The starting design is a 63-residue minibinder that lays two helices against a Bacteroidota 2-amino-4-hydroxy-6-hydroxymethyldihydropteridine pyrophosphokinase.

Target sequence: MHTYYFLLGSNVGNRKENLTKAIDVIHKEIGTVIARSSVYETEPWGLKDQPDFYNMAIEVHSAMDPEKVFVKVKEIEQLLERENNIKWGPRSIDVDILYCDQIVMKKDHLQIPHPQIYNRNFVLIPLMEIAGDYTDPVKKHTIEEIYDACEDECEVFMLDD

Starting binder: SKKELRLELAIVALIRFIEMYNMFKEEKESGKYSEEIEEILETLEKRIKRVEERIEKARKELQ

Co-folded model of the target and the binder:
């Protein structure tokens, strides 16, 4: 049994609904959702023709190993893209593996911990909400400590329920 | 400030963990008992305690 942290993201269509659908499919196909953060909005400064991203972090307990989870994640992203009838447009949902226990894995298609964690508020802030005292296996610091040291100036806003 | 945000997020996390705990507890009481549900409840109890410790630490840093 593994503890996974995922980051979910959406900037197309009904963004909250896309996140909820992804959580439901993850629960059915990957494992039990133990926790989910608030939804956060990140404004895409300098990007005139894209809506803001909604991001959230979730904790999932699963017996699947990271390679199987990666395959399932890609299937989920494709499934949700088809349901929205967006074939050549931007993806309606992103599902990223942030952590799996204390595993360190660095392959061409899959890196755990996820490389975006260390320098991006849109990853750190949702993750810190639910996992602030989790210790990163590479940096040996908690998520709160990594956030404190992060120099990202990107504004991230918590949305109301 | 970053210190204020850490306190705010820990409080929000506590509320969400309690909500999840109550949801799984209702499933258990409705007859959906399983060894998995017991493990989940035990995990959430640990998360609640850890986030209470995060809140205490954050409060002390703000005075």
């Amino acid at each position: 049994m593994h503890t996974y942290y995922f980051l979910l993201g959406s900037n197309v269509g009904n963004r909250k609904e896309n996140l909820t659908k992804a959580i439901d499919v993850i629960h059915k196909e990957i494992g039990t959702v133990i926790a989910r953060s608030s939804v956060y909005e990140t404004e895409p400064w300098g990007l005139k023709d894209q809506p803001d991203f909604y991001n959230m972090a979730i904790e999932v307990h699963s017996a699947m190993d990271p390679e199987k989870v990666f395959v399932k994640v890609k299937e989920i992203e494709q499934l949700l893209e088809r349901e929205n009838n967006i074939k050549w447009g931007p993806r309606s949902i992103d599902v990223d593996i942030l952590y799996c226990d204390q595993i360190v894995m660095k392959k061409d298609h899959l890196q755990i911990p996820h490389p975006q964690i260390y320098n991006r508020n849109f990853v750190l802030i949702p993750l810190m909400e639910i996992a602030g005292d989790y210790t990163d296996p590479v940096k040996k610091h908690t998520i709160e400590e990594i956030y404190d040291a992060c120099e990202d100036e990107c504004e991230v806003f918590m949305l109301d329920d | 400030s970053k210190k204020e945000l850490r306190l705010e997020l820990a409080i929000v996390a506590l509320i969400r963990f309690i909500e999840m705990y109550n949801m799984f507890k209702e499933e258990k009481e409705s007859g959906k008992y399983s060894e998995e549900i017991e493990e989940i409840l035990e995990t959430l109890e640990k998360r609640i305690k850890r986030v209470e410790e995060r809140i205490e630490k954050a409060r002390k840093e703000l005075q």

On the binder's first helix, Leu5 and Leu9 cover a hydrophobic patch formed by target Ile125, Met128 and Tyr147, while Arg6 and Arg16 pair with acidic residues. The second helix rests on target Thr32 and Ile34 and forms salt bridges to target Glu59, Asp133 and Glu144.

All structures and binding outcomes here are computed predictions, not measurements. Each mutant is made from the template, meaning the best binder so far.

Problem 1. How would Leu9→Phe change the predicted interaction with the target?

Solution. It would weaken it greatly. Leucine sits against target Ile125, Met128 and Glu129. The ring trades Glu129 for target Tyr40 and Met158, and binder Leu5 loses its hold on the patch, suggesting that the extra bulk displaces its neighbour.

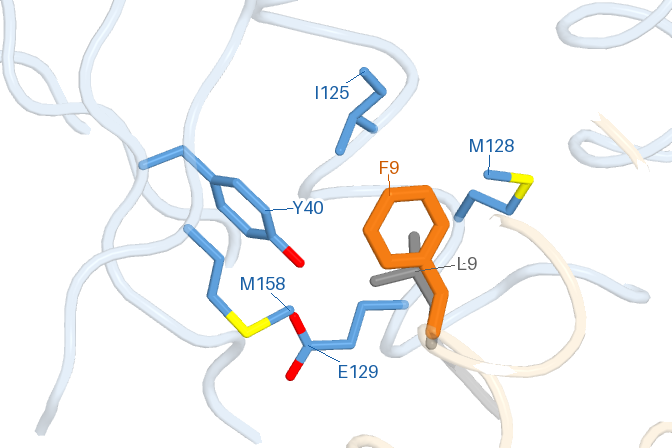
Leu9→Phe, with the old side chain gray, the new one orange, and target Tyr40, Ile125, Met128, Glu129 and Met158 blue. In every panel, a dashed line is a polar contact in that particular model; the text follows the consensus of the predictions, so the two can differ.

Problem 2. Is the Arg16→Trp mutant predicted to bind more strongly than the template?

Solution. No, more weakly. Arginine hydrogen-bonds to target Ser38 and forms salt bridges with target Glu129 and Asp161. Tryptophan only grazes this polar site, and its neutral ring probably cannot make up for the lost charge.

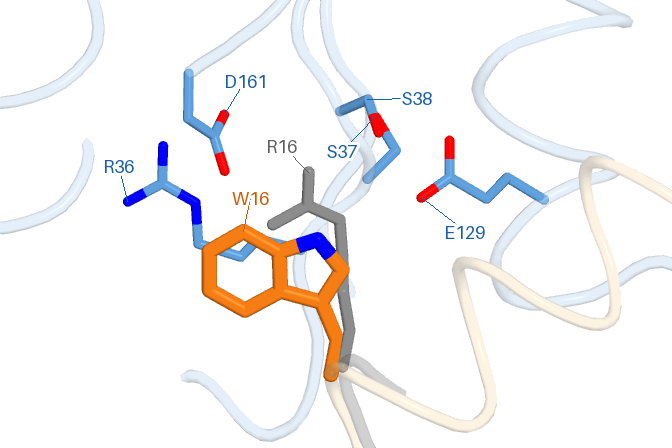
Arg16→Trp beside target Ser38, Glu129 and Asp161.

Problem 3. Is Phe17→Ala expected to gain affinity?

Solution. No, predicted affinity is about unchanged. Contact with target Ala35 disappears, while binder Arg47 gains a hydrogen bond to the backbone of target Ile130. Either the ring contributes little or the new bond compensates.

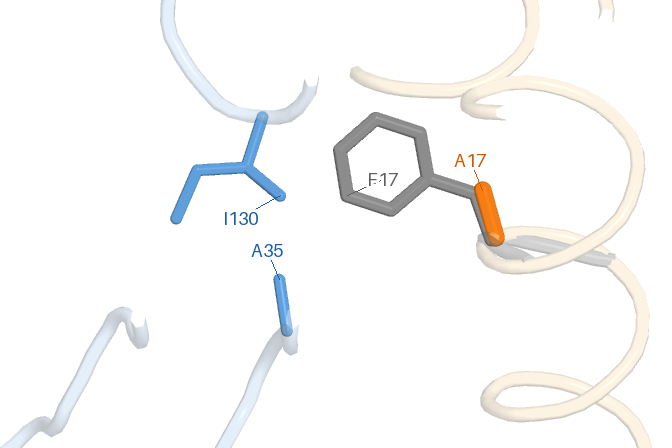
Phe17→Ala beside target Ala35 and Ile130.

Problem 4. How would Arg6→Val change the modelled interaction?

Solution. It likely wouldn't change it. Valine gives up the salt bridge to target Asp148, but keeps target Met128 and Glu144 and adds Tyr147. Nonpolar packing may offset the lost charge pair.

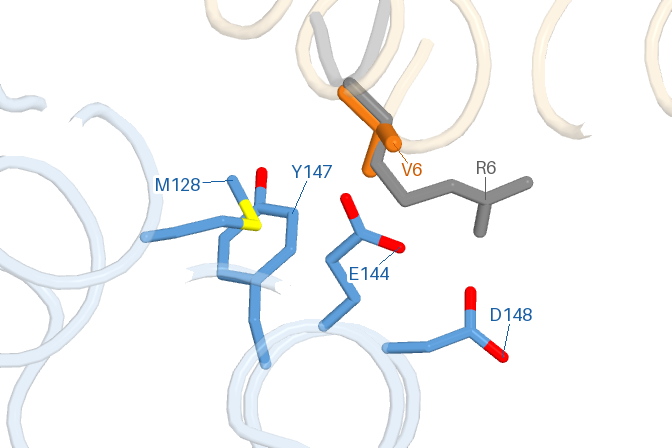
Arg6→Val among target Met128, Glu144, Tyr147 and Asp148.

Problem 5. Is the mutant with Leu5→Tyr, Arg6→Ala and Thr43→Ile a stronger predicted binder?

Solution. No, weaker. Tyrosine keeps leucine's partners, alanine loses target Asp148, and isoleucine adds target His61. Binder Met20 also leaves target Ile34, and binder Arg54 loses its bond to the backbone of target Glu129. The effect cannot be assigned to any one replacement.

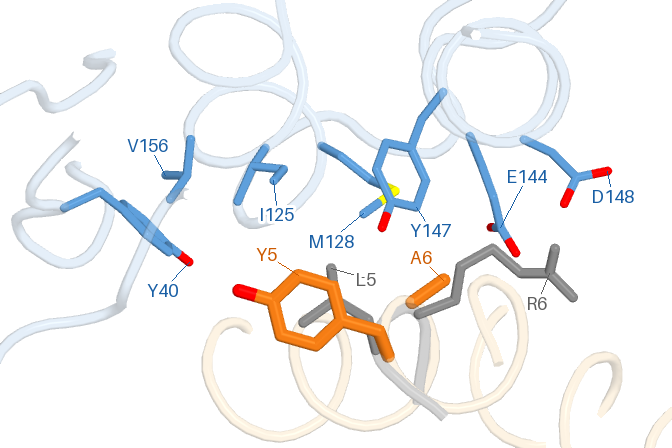
Leu5→Tyr and Arg6→Ala near target Ile125, Met128, Tyr147 and Asp148.

Problem 6. Is Arg6→Lys a gain-of-affinity replacement in the model?

Solution. Yes, predicted affinity improves, and this mutant becomes the template. Lysine retains arginine's partners, including the salt bridge to target Asp148, and adds target Tyr147, although binder Met20 leaves target Ile34. Valine reaches that tyrosine without the bridge, so having both may be the advantage.

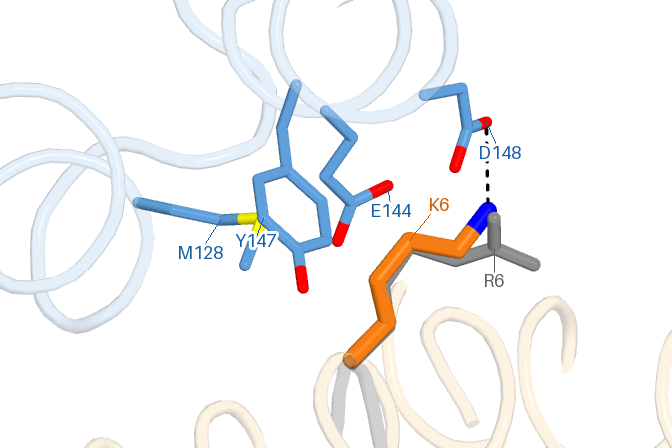
Arg6→Lys among target Met128, Glu144, Tyr147 and Asp148.

Problem 7. How would Ala13→Leu, Arg16→Tyr and Arg50→Gly together change predicted binding?

Solution. They would weaken it. Position 13 shifts from target Glu129 to Ile130. Tyrosine lies against target Ala35 and Arg36, abandoning Ser38 and Glu129, while glycine cannot pair with target Asp133. Binder Ile40 also loses its packing. The missing salt bridges are a plausible cause, but the effects are entangled.

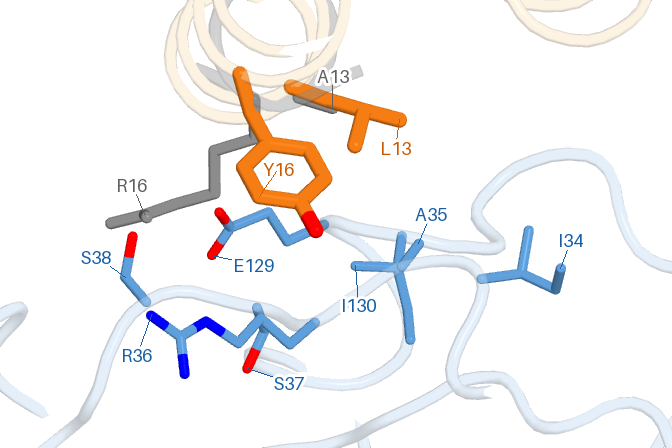
Ala13→Leu and Arg16→Tyr near target Ala35, Arg36, Ser38, Glu129 and Ile130.

Problem 8. Is the Glu39→Asp mutant expected to bind more strongly than the template?

Solution. No, about equally. Neither side chain makes lasting contact with the target, and the negative charge is preserved.

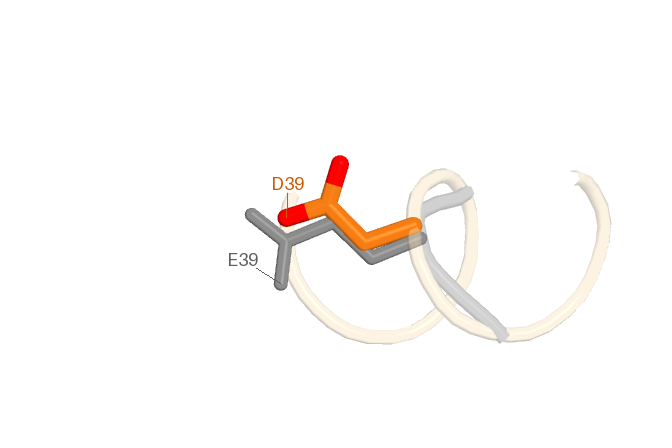
Glu39→Asp, with no target residue near enough to draw.

Problem 9. Does Leu9→Trp raise computed affinity?

Solution. No, it sharply reduces it. Tryptophan keeps target Ile125 and Met128 and exchanges Glu129 for Tyr147. Binder Lys6 gains a salt bridge to target Glu144, but binder Leu5 again loses the patch. Both aromatic replacements appear too large for this site.

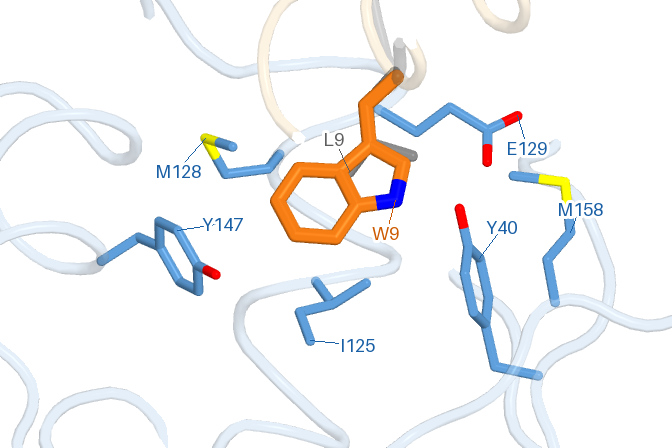
Leu9→Trp against target Ile125, Met128, Glu129 and Tyr147.

Problem 10. How would Arg47→His change the predicted interaction?

Solution. It would strengthen it, and His47 joins the template. The salt bridge to target Glu59 becomes a hydrogen bond with packing against the same residue, and binder Arg54 gains contact with target Gly132. A compact polar ring may fit here better than a long, flexible chain.

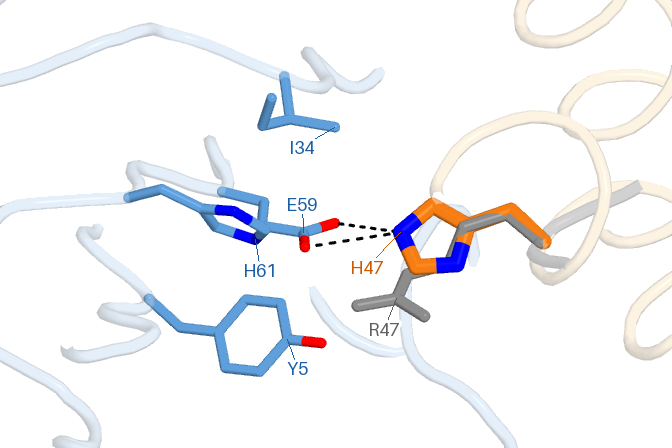
Arg47→His near target Ile34, Glu59 and His61.

Problem 11. Is the mutant with Ala13→Lys, Arg16→Leu and Leu44→Trp a stronger predicted binder?

Solution. No, far weaker. In the template, Ala13 touches target Glu129, Arg16 bonds to target Ser38 and Glu129, and Leu44 brushes target Ile34. The mutant cannot be placed reliably on the target, so there are no new contacts to explain the result.

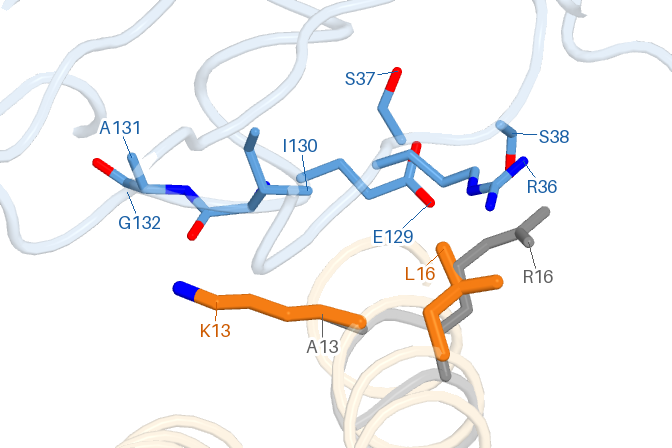
Ala13→Lys and Arg16→Leu with target Ser38, Glu129 and Ile130.

Problem 12. Do Leu5→Thr, Glu8→Ala and Lys60→Arg bring a predicted gain in affinity?

Solution. No, it stays about level. Threonine keeps target Tyr147 but loses Ile125, alanine gives up a glancing contact with target Met158, and position 60 remains off the interface. Full leucine packing at position 5 seems dispensable in this combination.

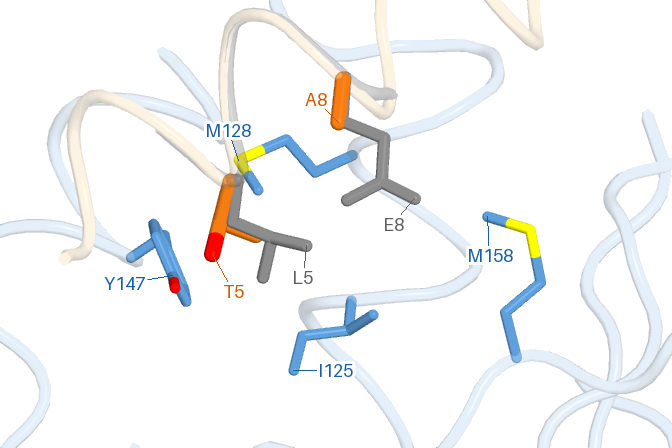
Leu5→Thr and Glu8→Ala near target Ile125, Tyr147 and Met158.

Problem 13. How would Ala13→Gly, Phe24→Tyr and Arg59→Lys change modelled binding?

Solution. They would strengthen it, and all three enter the template. Where phenylalanine has no stable contact, tyrosine hydrogen-bonds to the backbone of target Val33, which binder Met20 now touches too. Glycine only skims target Glu129, binder position 59 stays clear of the target, and binder Lys6 and Leu9 shed some packing. The new hydroxyl is an attractive explanation, but no mutant isolates it.

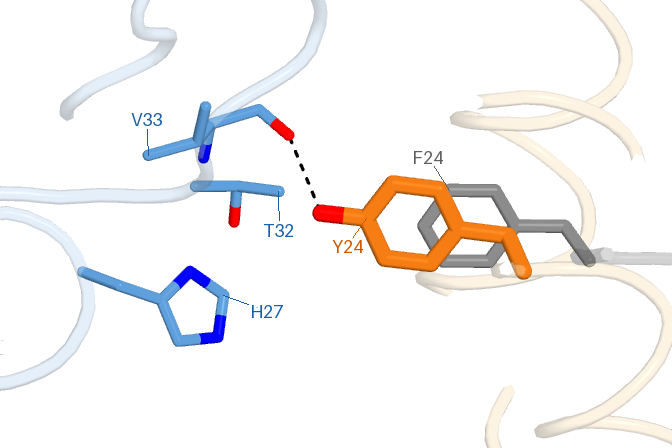
Phe24→Tyr beside target His27, Thr32 and Val33.

Problem 14. Is the Leu44→Phe mutant predicted to bind more strongly than the template?

Solution. No, much more weakly. Both side chains touch target Ile34, but with phenylalanine present, binder Met20 loses target Val33 and Ile34. The ring may crowd the packing along this strand.

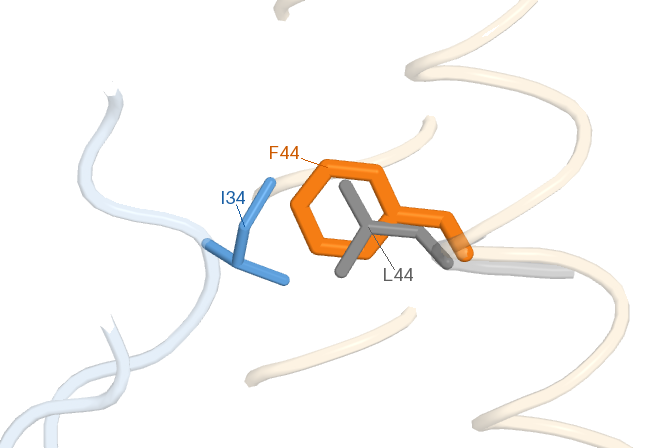
Leu44→Phe against target Ile34.

Problem 15. Is Arg16→Lys expected to gain affinity?

Solution. No, predicted affinity is essentially unchanged. Lysine still touches target Ser38, without the hydrogen bond, and pairs with target Asp161 instead of Glu129. Set beside tryptophan, this suggests that positive charge matters more than the particular acidic partner.

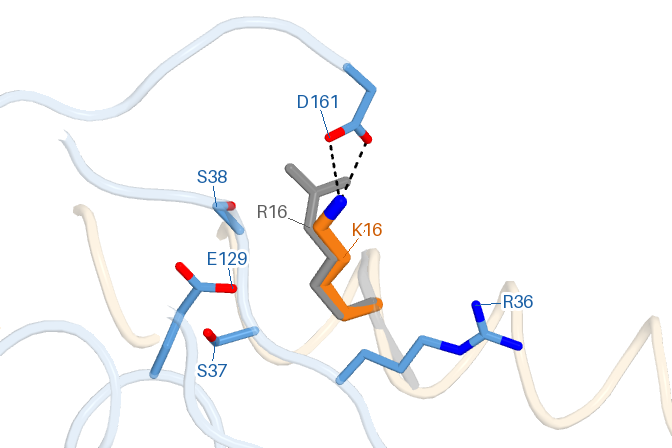
Arg16→Lys beside target Ser38, Glu129 and Asp161.

Problem 16. How would Val12→Ala, Glu39→Asp and Glu61→Ala change the predicted interaction?

Solution. They likely wouldn't change it. Ala12 still reaches target Glu129 and Met158, and the other two positions lie outside the interface. Contacts shift around binder Lys2, Lys6 and Leu9 with no evident net effect.

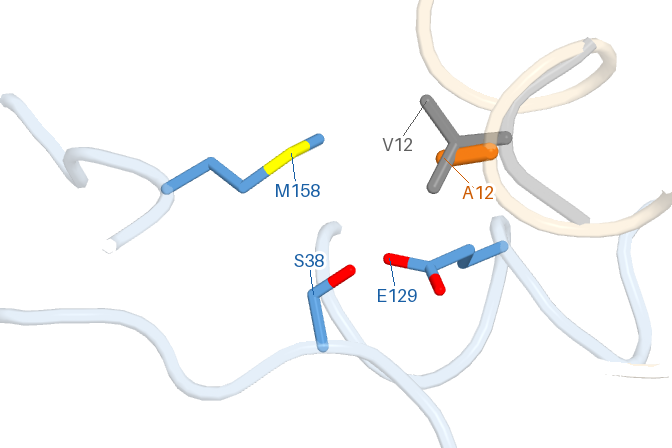
Val12→Ala near target Ser38, Glu129 and Met158.

Problem 17. Is the Val12→Tyr mutant a stronger predicted binder than the template?

Solution. No, equivalent. Tyrosine keeps valine's partners, target Glu129 and Met158, amid small contact changes elsewhere. Since alanine is also tolerated, this position probably has room to spare.

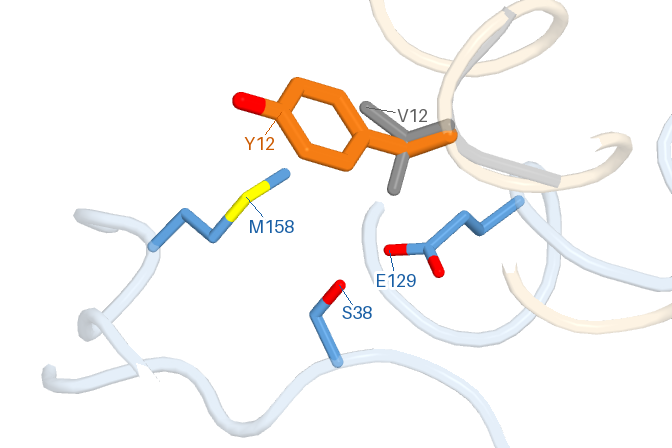
Val12→Tyr near target Ser38, Glu129 and Met158.

The best design is the mutant from Problem 13, carrying Arg6→Lys, Ala13→Gly, Phe24→Tyr, Arg47→His and Arg59→Lys. It is predicted to bind far better than the start, with a confidently modelled interface.

Final binder: SKKELKLELAIVGLIRFIEMYNMYKEEKESGKYSEEIEEILETLEKHIKRVEERIEKAKKELQ

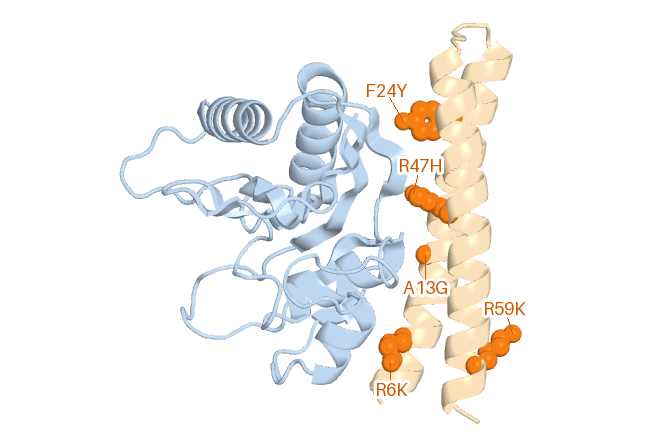
The final complex, with the target pale blue, the binder pale orange and side chains that differ from the start as orange spheres.

The predictions favor a binder with moderately sized hydrophobic side chains flanked by positive charges. Leu9 suits the target's Ile125 and Met128, and Leu44 suits its Ile34. Lysine at position 6 pairs with target Asp148, while arginine or lysine at 16 serves the acidic site beside target Ser38. Histidine is preferred to arginine at 47, facing target Glu59. Tyr24, bonded to the target backbone, is favored in company with Gly13 and Lys59. Binder Lys2, Met20, Ile40, Arg50 and Arg54 also form the interface, though none is varied alone.

Binder positions 12, 17 and 39 tolerate the replacements tried. The predictions argue against combinations that enlarge position 13 while removing the charge at 16, against tryptophan at 16, and strongly against aromatic bulk at 9 or 44, where a larger side chain appears to cost its neighbours their contacts.